User: What surface does this 82-residue minibinder cover on the protein-export chaperone SecB from Lacticaseibacillus paracasei?

Target: MAVLKFDGYRVDSMSYSRNSKFSDFENKRKVTYHPEFEAHTIIHEDTDKAELTLNFKVPDDFPFLVEVTITGSFSYVKVEDKTGVGLKNLVQVNGSAILFPYIRAIVSQLTGMANEYTPLLLPTINIGAILAKHSRNESK

Starting binder: GKEKVEELAKYFIDLFGDFVEVLKEHYDDPEELKAQLRSNLDFYYDLFKKVAKKKGLKIDKDQEKVFNEKAQVYFDEIDAQQ

Here is the predicted structure of the unmutated complex.
């Protein structure tokens, strides 16, 4: 039995633009890829629902500027959290794993439709580790 | 002692197994699914360690090995379904 049930997602925003500051001359070497993910989790205890918002963007030195924000909706069962882990952490880590293929597809399609550079295919990444690094910034 | 660690490990392994079934619904590529599950398994193991420590329980190397072996069953099942 899953503790967390996925109820669907929505795209809050997506954008693509050419990076006017990018120079092919200066970047004929390989570009170092470091994806930027942020997450925000809201728990609705009155309905046993949760929302996870994921924001993805590329670094400022990429040939294009892309940013995508999606929000996943989840249902959860309270009955069995013996861990003290906190529902918010569970939603963030497990929910982001569920959302990742969707945001990956959006990024690929958006960068591919621009028809200038090879579409950006997000590699298989440890999204849990990336978000764990950023969770300190959201403890407030 | 040892039985309490094994019971706790079973709880986390079963939670991970439930999550595996959920995640299968959202990944078409089994290699991508397994890679993401490896990442999430690390999270589950870290939680297991945190809870064990809070309860005054110590996890030895044999128990760590058994945890990983039992969790590996889920990855093997994904491979068998291909």
């Amino acid at each position: 039995m899953a503790v967390l049930k996925f109820d669907g997602y929505r795209v809050d925003s997506m954008s693509y633009s050419r990076n006017s500051k990018f120079s092919d001359f200066e970047n004929k070497r390989k570009v170092t890829y470091h994806p930027e993910f942020e997450a925000h989790t809201i728990i609705h205890e009155d309905t046993d629902k949760a929302e996870l918002t994921l924001n993805f963007k590329v670094p400022d030195d990429f040939p294009f500027l892309v940013e995508v924000t999606i929000t996943g909706s989840f249902s959860y069962v309270k009955v069995e959290d013996k861990t003290g882990v906190g529902l918010k952490n569970l939603v963030q880590v497990n929910g982001s794993a569920i959302l990742f293929p969707y945001i990956r597809a959006i990024v690929s399609q958006l960068t591919g439709m621009a028809n200038e550079y090879t579409p950006l295919l997000l590699p298989t990444i440890n999204i849990g580790a990336i978000l764990a690094k950023h969770s300190r910034n959201e403890s407030k | 002692g040892k039985e309490k660690v094994e019971e706790l490990a079973k709880y986390f392994i079963d939670l991970f197994g439930d999550f595996v079934e959920v995640l299968k619904e959202h990944y078409d590529d089994p290699e991508e699914l397994k890679a993401q599950l490896r990442s999430n398994l690390d999270f589950y193991y870290d939680l297991f360690k945190k809870v064990a420590k809070k309860k005054g329980l110590k996890i030895d190397k044999d128990q760590e090995k058994v945890f990983n072996e039992k969790a590996q069953v889920y990855f093997d099942e994904i491979d068998a379904q291909q």

Reply: Two binder helices cover a largely hydrophobic helical stretch of the target, from V93 to R104, and reach its flanking loops around T83 and N126. All structures and outcomes here are computed predictions, not measurements. Each mutant is built on and compared with the best binder so far, the working design.

User: Determine whether binding rises after Y27→V with N40→Y.

Reply: No, predicted binding falls sharply. Y27, in the binder's loop, hydrogen-bonds to the target's A97 backbone and rests on its P101, while N40 in helix 2 bonds to target N94. The mutant cannot be placed reliably, so its contacts are unknown, and neither substitution can be singled out.

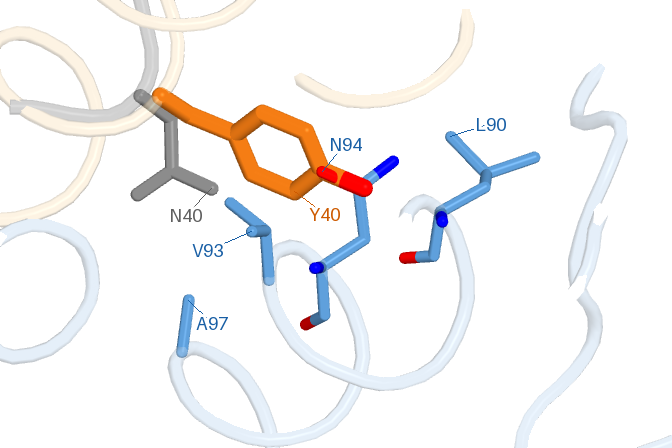
N40→Y overlaid on the earlier pose near target L90, V93, N94 and A97, with the old side chain gray, the new one orange and target residues blue. Here and below, any dashes link polar atoms that lie close in one sampled model; the text goes by what most predictions agree on, which may be fewer bonds.

User: How does H26→D look for binding?

Reply: Very poor; modelled binding deteriorates greatly. H26 in helix 1 lies against target F6, I98 and Y102 and hydrogen-bonds to that tyrosine. Aspartate keeps the bond but touches only Y102, suggesting that this hydrophobic patch suits a ring better than a small, charged group.

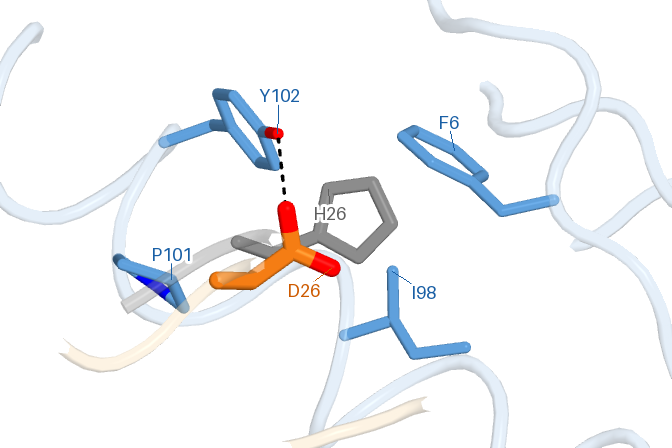
H26→D beside target F6, I98, P101 and Y102.

User: What's the likely effect of Y11→F with Y44→F?

Reply: A loss in binding is expected. In helix 1, Y11 grazes target E80, D81 and T83, whereas F11 settles against T83. In helix 2, F44 still touches target N94 but lacks the hydroxyl that bonded to it. The binder also shifts, and its H26 stops packing against target Y102. The missing bond is a plausible cause, though not an isolated one.

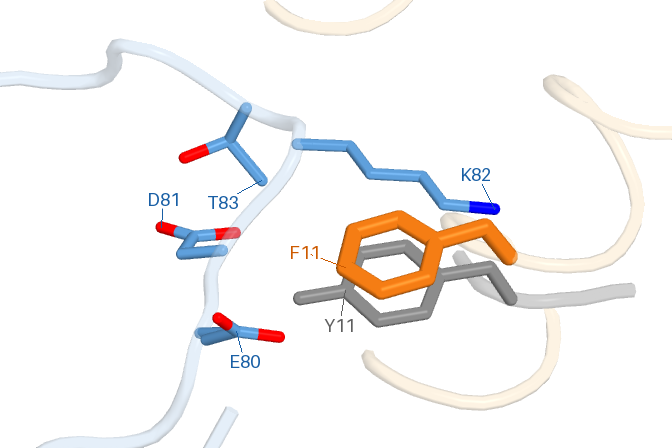
Y11→F beside target E80, D81, K82 and T83.

User: Predict the consequence of Q36→M with F43→I for target engagement.

Reply: Stronger engagement is predicted, and this mutant becomes the working design. Both positions lie in helix 2. Q36 touches only target A97, while methionine adds F100 and T124. Isoleucine keeps phenylalanine's contact with target V93 and adds N126, G128 and A129. Binder F12, L15 and F19 gain contacts too, although N40 loses its bond to target N94. Broader nonpolar packing may explain the gain, which belongs to the pair.

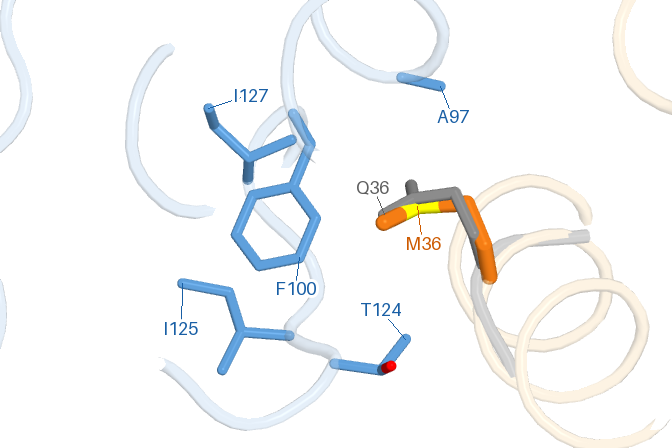
Q36→M beside target A97, F100, T124, I125 and I127.

User: How would binding shift if the binder took on A35→G and V51→S?

Reply: It would be expected to weaken. A35 rests on target T124, which glycine hardly reaches. V51 only brushes target T83 and G84, while serine hydrogen-bonds to the T83 backbone. Lost packing or a more flexible helix 2 may outweigh that new bond.

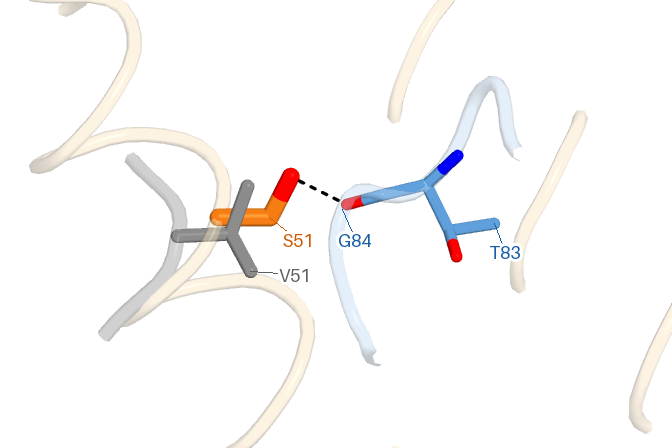
V51→S beside target T83 and G84.

User: Does binding rise after F19→I with Y27→D?

Reply: No, it is predicted to fall steeply. F19 in helix 1 lies against target N94 and A97, and Y27 holds the target's A97 backbone and P101. No dependable arrangement emerges for the mutant. Both mutants lacking Y27 fare badly, hinting that it matters, but each carries another substitution.

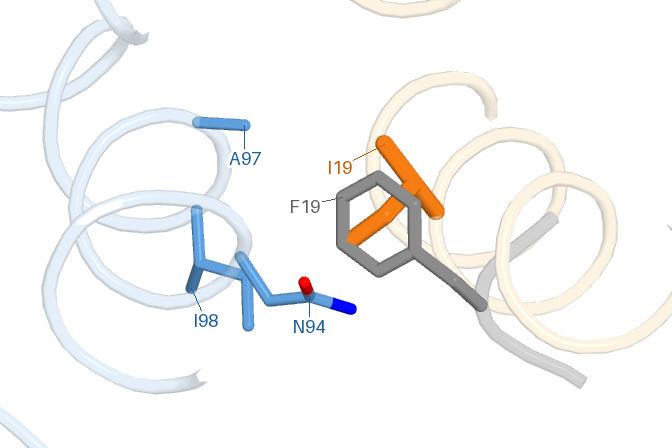
F19→I beside target N94, A97 and I98.

User: How do L15→F and L23→N look together?

Reply: Very poor, with a large drop in computed binding. In helix 1, F15 keeps leucine's contact with target L90 and adds V3 and T83. L23 sits against target A97 and I98, but asparagine only skims A97. Despite some new contacts elsewhere, binder H26 loses target F6, I98 and its bond to Y102. A polar amide may be ill suited to this hydrophobic center.

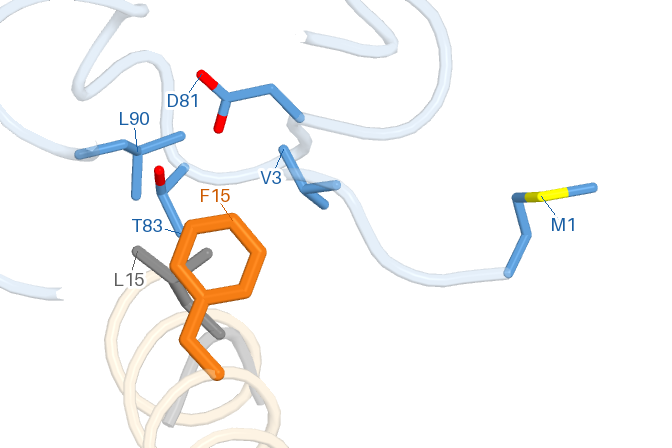
L15→F beside target M1, V3, D81, T83 and L90.

User: What's the likely effect of pairing L15→F with E32→Y?

Reply: A predicted loss in binding. F15 again reaches target V3, T83 and L90. E32 in helix 2 forms a salt bridge with target R104; tyrosine instead lies against the target's F100, R104 and T124 and bonds to its L122 and P123 backbone. These contacts may not repay the lost charge pair, though F15 could also contribute.

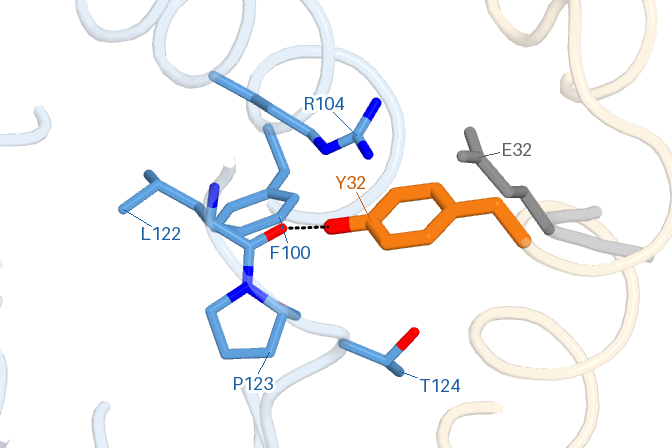
E32→Y beside target F100, R104, L122, P123 and T124.

User: Predict what F12→Y with V22→W does to target engagement.

Reply: Modelled engagement is far weaker. In helix 1, F12 contacts target T83 and V85, while V22 lightly touches target L4 and I98. Both replacements are larger and might crowd the interface, but the mutant's placement is too uncertain to show this.

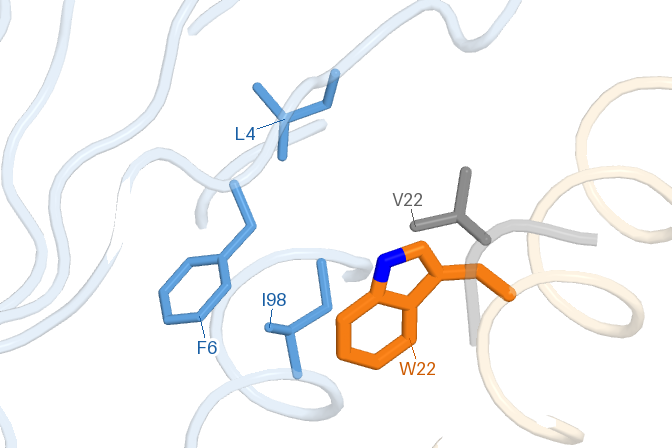
V22→W beside target L4, F6 and I98.

User: How would binding shift with S39→T and Y44→T?

Reply: It is predicted to weaken a great deal. S39 in helix 2 touches and hydrogen-bonds to target N126, while Y44 meets target V93 and bonds to N94. The mutant has no trustworthy bound structure. Threonine lacks tyrosine's reach, and two beta-branched residues may strain the helix.

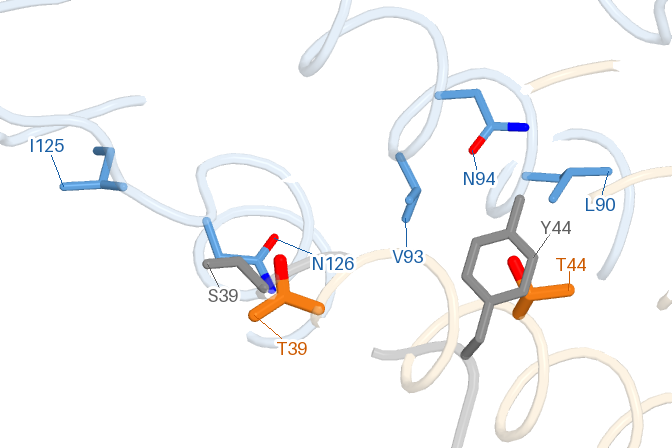
S39→T and Y44→T beside target L90, V93, N94, I125 and N126.

User: Determine whether binding rises after E32→F alone.

Reply: No, predicted binding falls. Phenylalanine spreads over target F100, R104, T124 and I127 but gives up the salt bridge to R104. As with tyrosine here, the inference is that an opposite charge serves this arginine better than added aromatic packing does.

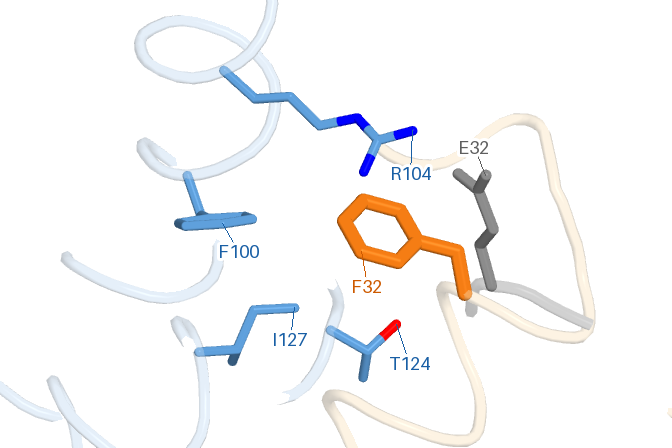
E32→F beside target F100, R104, T124 and I127.

User: How does K55→R look for binding?

Reply: Promising: modelled binding improves, and R55 joins M36 and I43 in the working design. The lysine in helix 2 has no lasting target contact, whereas arginine hydrogen-bonds to the target's T83 backbone. Binder Y11 and L15 also gain contact with T83, and L15 with target V3, though I43 loses target G128. Arginine's reach and multiple hydrogen-bond donors may secure this end of the interface.

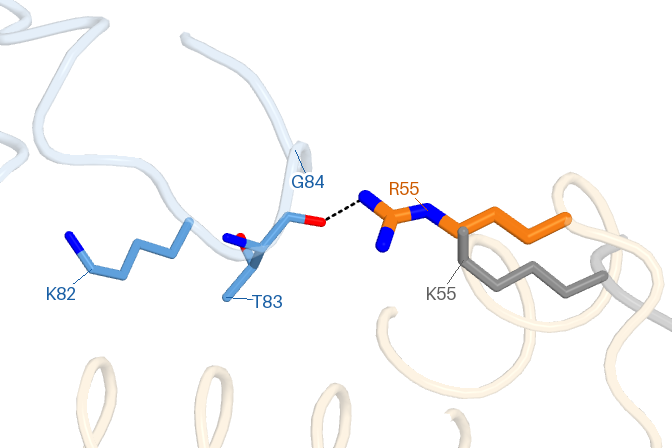
K55→R beside target K82, T83 and G84.

User: What's the likely effect of S39→E?

Reply: No real change is expected, so the working design keeps serine. Glutamate still touches target N126 but loses the hydrogen bond, suggesting that this bond is dispensable.

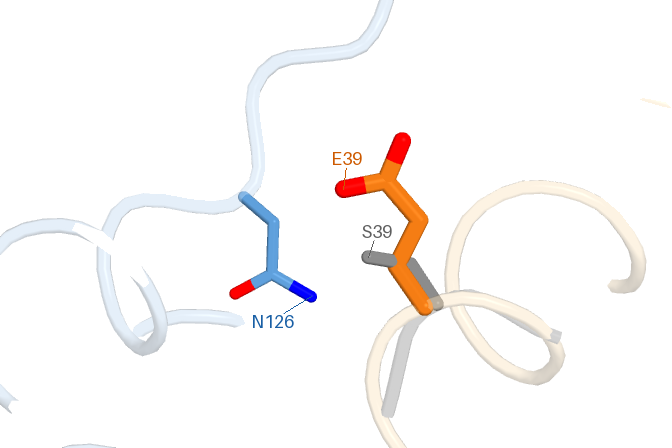
S39→E beside target N126.

User: Predict the consequence of D18→Q for target engagement.

Reply: Little change in computed engagement. D18 in helix 1 has no consistent partner, while glutamine touches target A2 and bonds to the V3 backbone. Contacts with a possibly mobile chain end may be worth little, and the substitution is not kept.

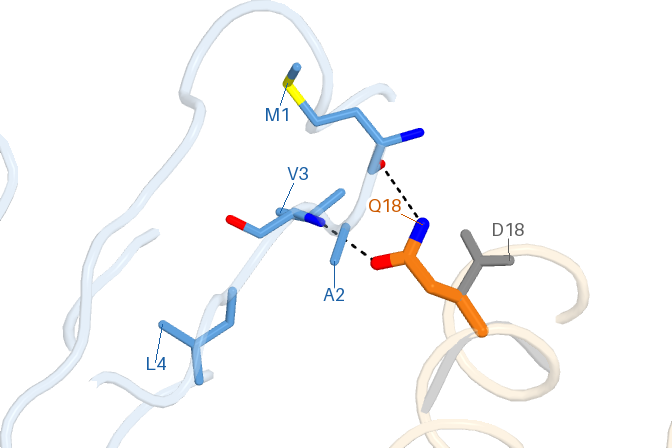
D18→Q beside target M1, A2, V3 and L4.

User: How would binding shift if the binder took on N40→L?

Reply: It would be expected to stay about level. In the working design, N40 hydrogen-bonds to target N126; leucine instead leans on target V93 and A97, and binder M36 and I43 exchange some contacts. Hydrophobic packing seems to offset the lost bond. N40 stays.

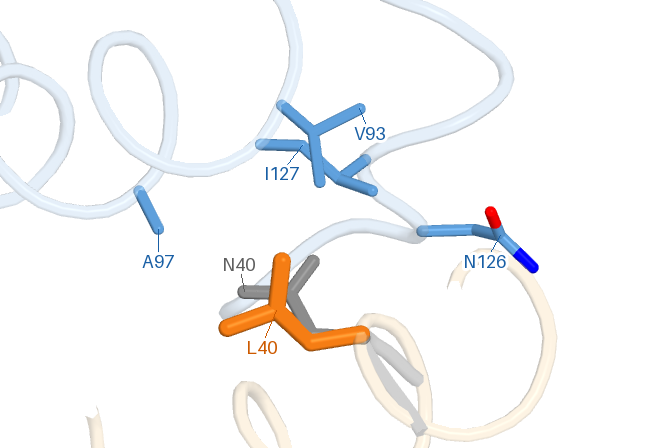
N40→L beside target V93, A97, N126 and I127.

User: Does binding rise after D18→Q together with V51→Q?

Reply: No, it is predicted to stay flat, and neither is kept. Q18 again bonds to the target's V3 backbone. Q51 trades valine's faint contact with target T83 and V85 for a bond to the G84 backbone. These peripheral bonds may only just repay the cost of displacing water.

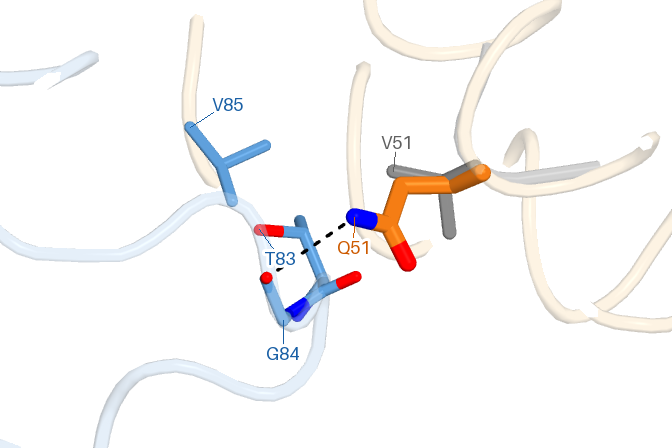
V51→Q beside target T83, G84 and V85.

User: How does Y44→G look for binding?

Reply: Poor; computed binding deteriorates. Tyrosine rests on target V93 and bonds to N94, while glycine maintains no target contact. The phenylalanine and threonine mutants also fare worse, but this one isolates the position, supporting a role for tyrosine's ring, its hydroxyl or both. Glycine may also loosen the helix.

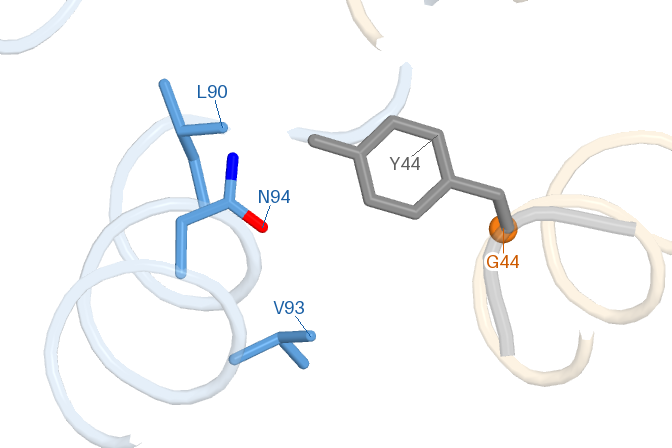
Y44→G beside target L90, V93 and N94.

User: What's the likely effect of L15→F by itself?

Reply: A loss in modelled binding. Leucine now touches target V3 and T83; phenylalanine keeps T83 and swaps V3 for L90, while binder F19 gains target I98. The contacts don't clearly explain the loss. Every mutant carrying F15 fares worse, even those reaching V3, so the rigid ring may simply fit less well.

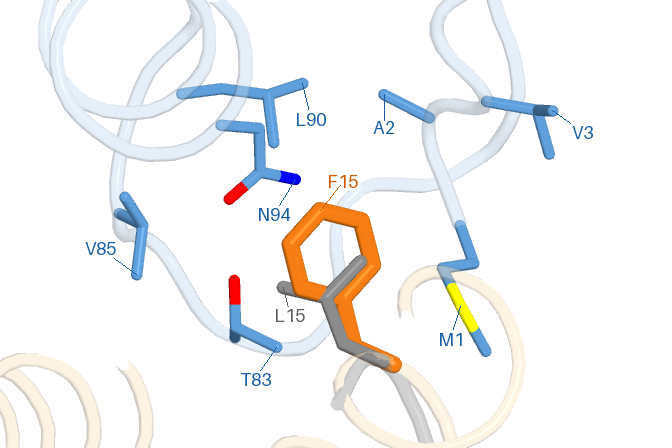
L15→F beside target M1, A2, V3, T83, V85, L90 and N94.

User: Which design is best overall?

Reply: The working design carrying Q36→M, F43→I and K55→R. It is predicted to bind far better than the starting binder, with a confidently modelled interface.

Final binder: GKEKVEELAKYFIDLFGDFVEVLKEHYDDPEELKAMLRSNLDIYYDLFKKVAKKRGLKIDKDQEKVFNEKAQVYFDEIDAQQ

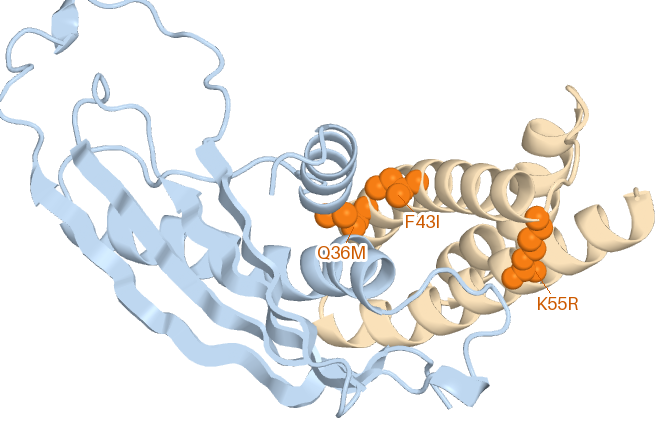
The whole final complex, with the target pale blue, the binder pale orange and side chains that differ from the start as orange spheres.

User: What does this target want from a binder?

Reply: The predictions favor a hydrophobic center, with binder F19, L23, M36 and I43 covering the target's helix from V93 to F100 and its neighboring loop, though the evidence for these comes from paired substitutions. Single substitutions support histidine at 26 against target F6, I98 and Y102, an acid at 32 facing target R104, tyrosine at 44 reaching target N94, and leucine at 15 and arginine at 55 beside target T83. Binder Y27 also looks worth preserving, with less certainty.

Binder positions 18, 39, 40 and 51 tolerate some substitutions without predicted gain. The predictions disfavor aromatics at 32, phenylalanine at 15, aspartate at 26 and glycine at 44 and, more tentatively, a polar residue at 23 or enlarging 12 and 22 together. Above all, they favor adding well-fitted packing while keeping the salt bridge and the hydrogen-bonding rings in place.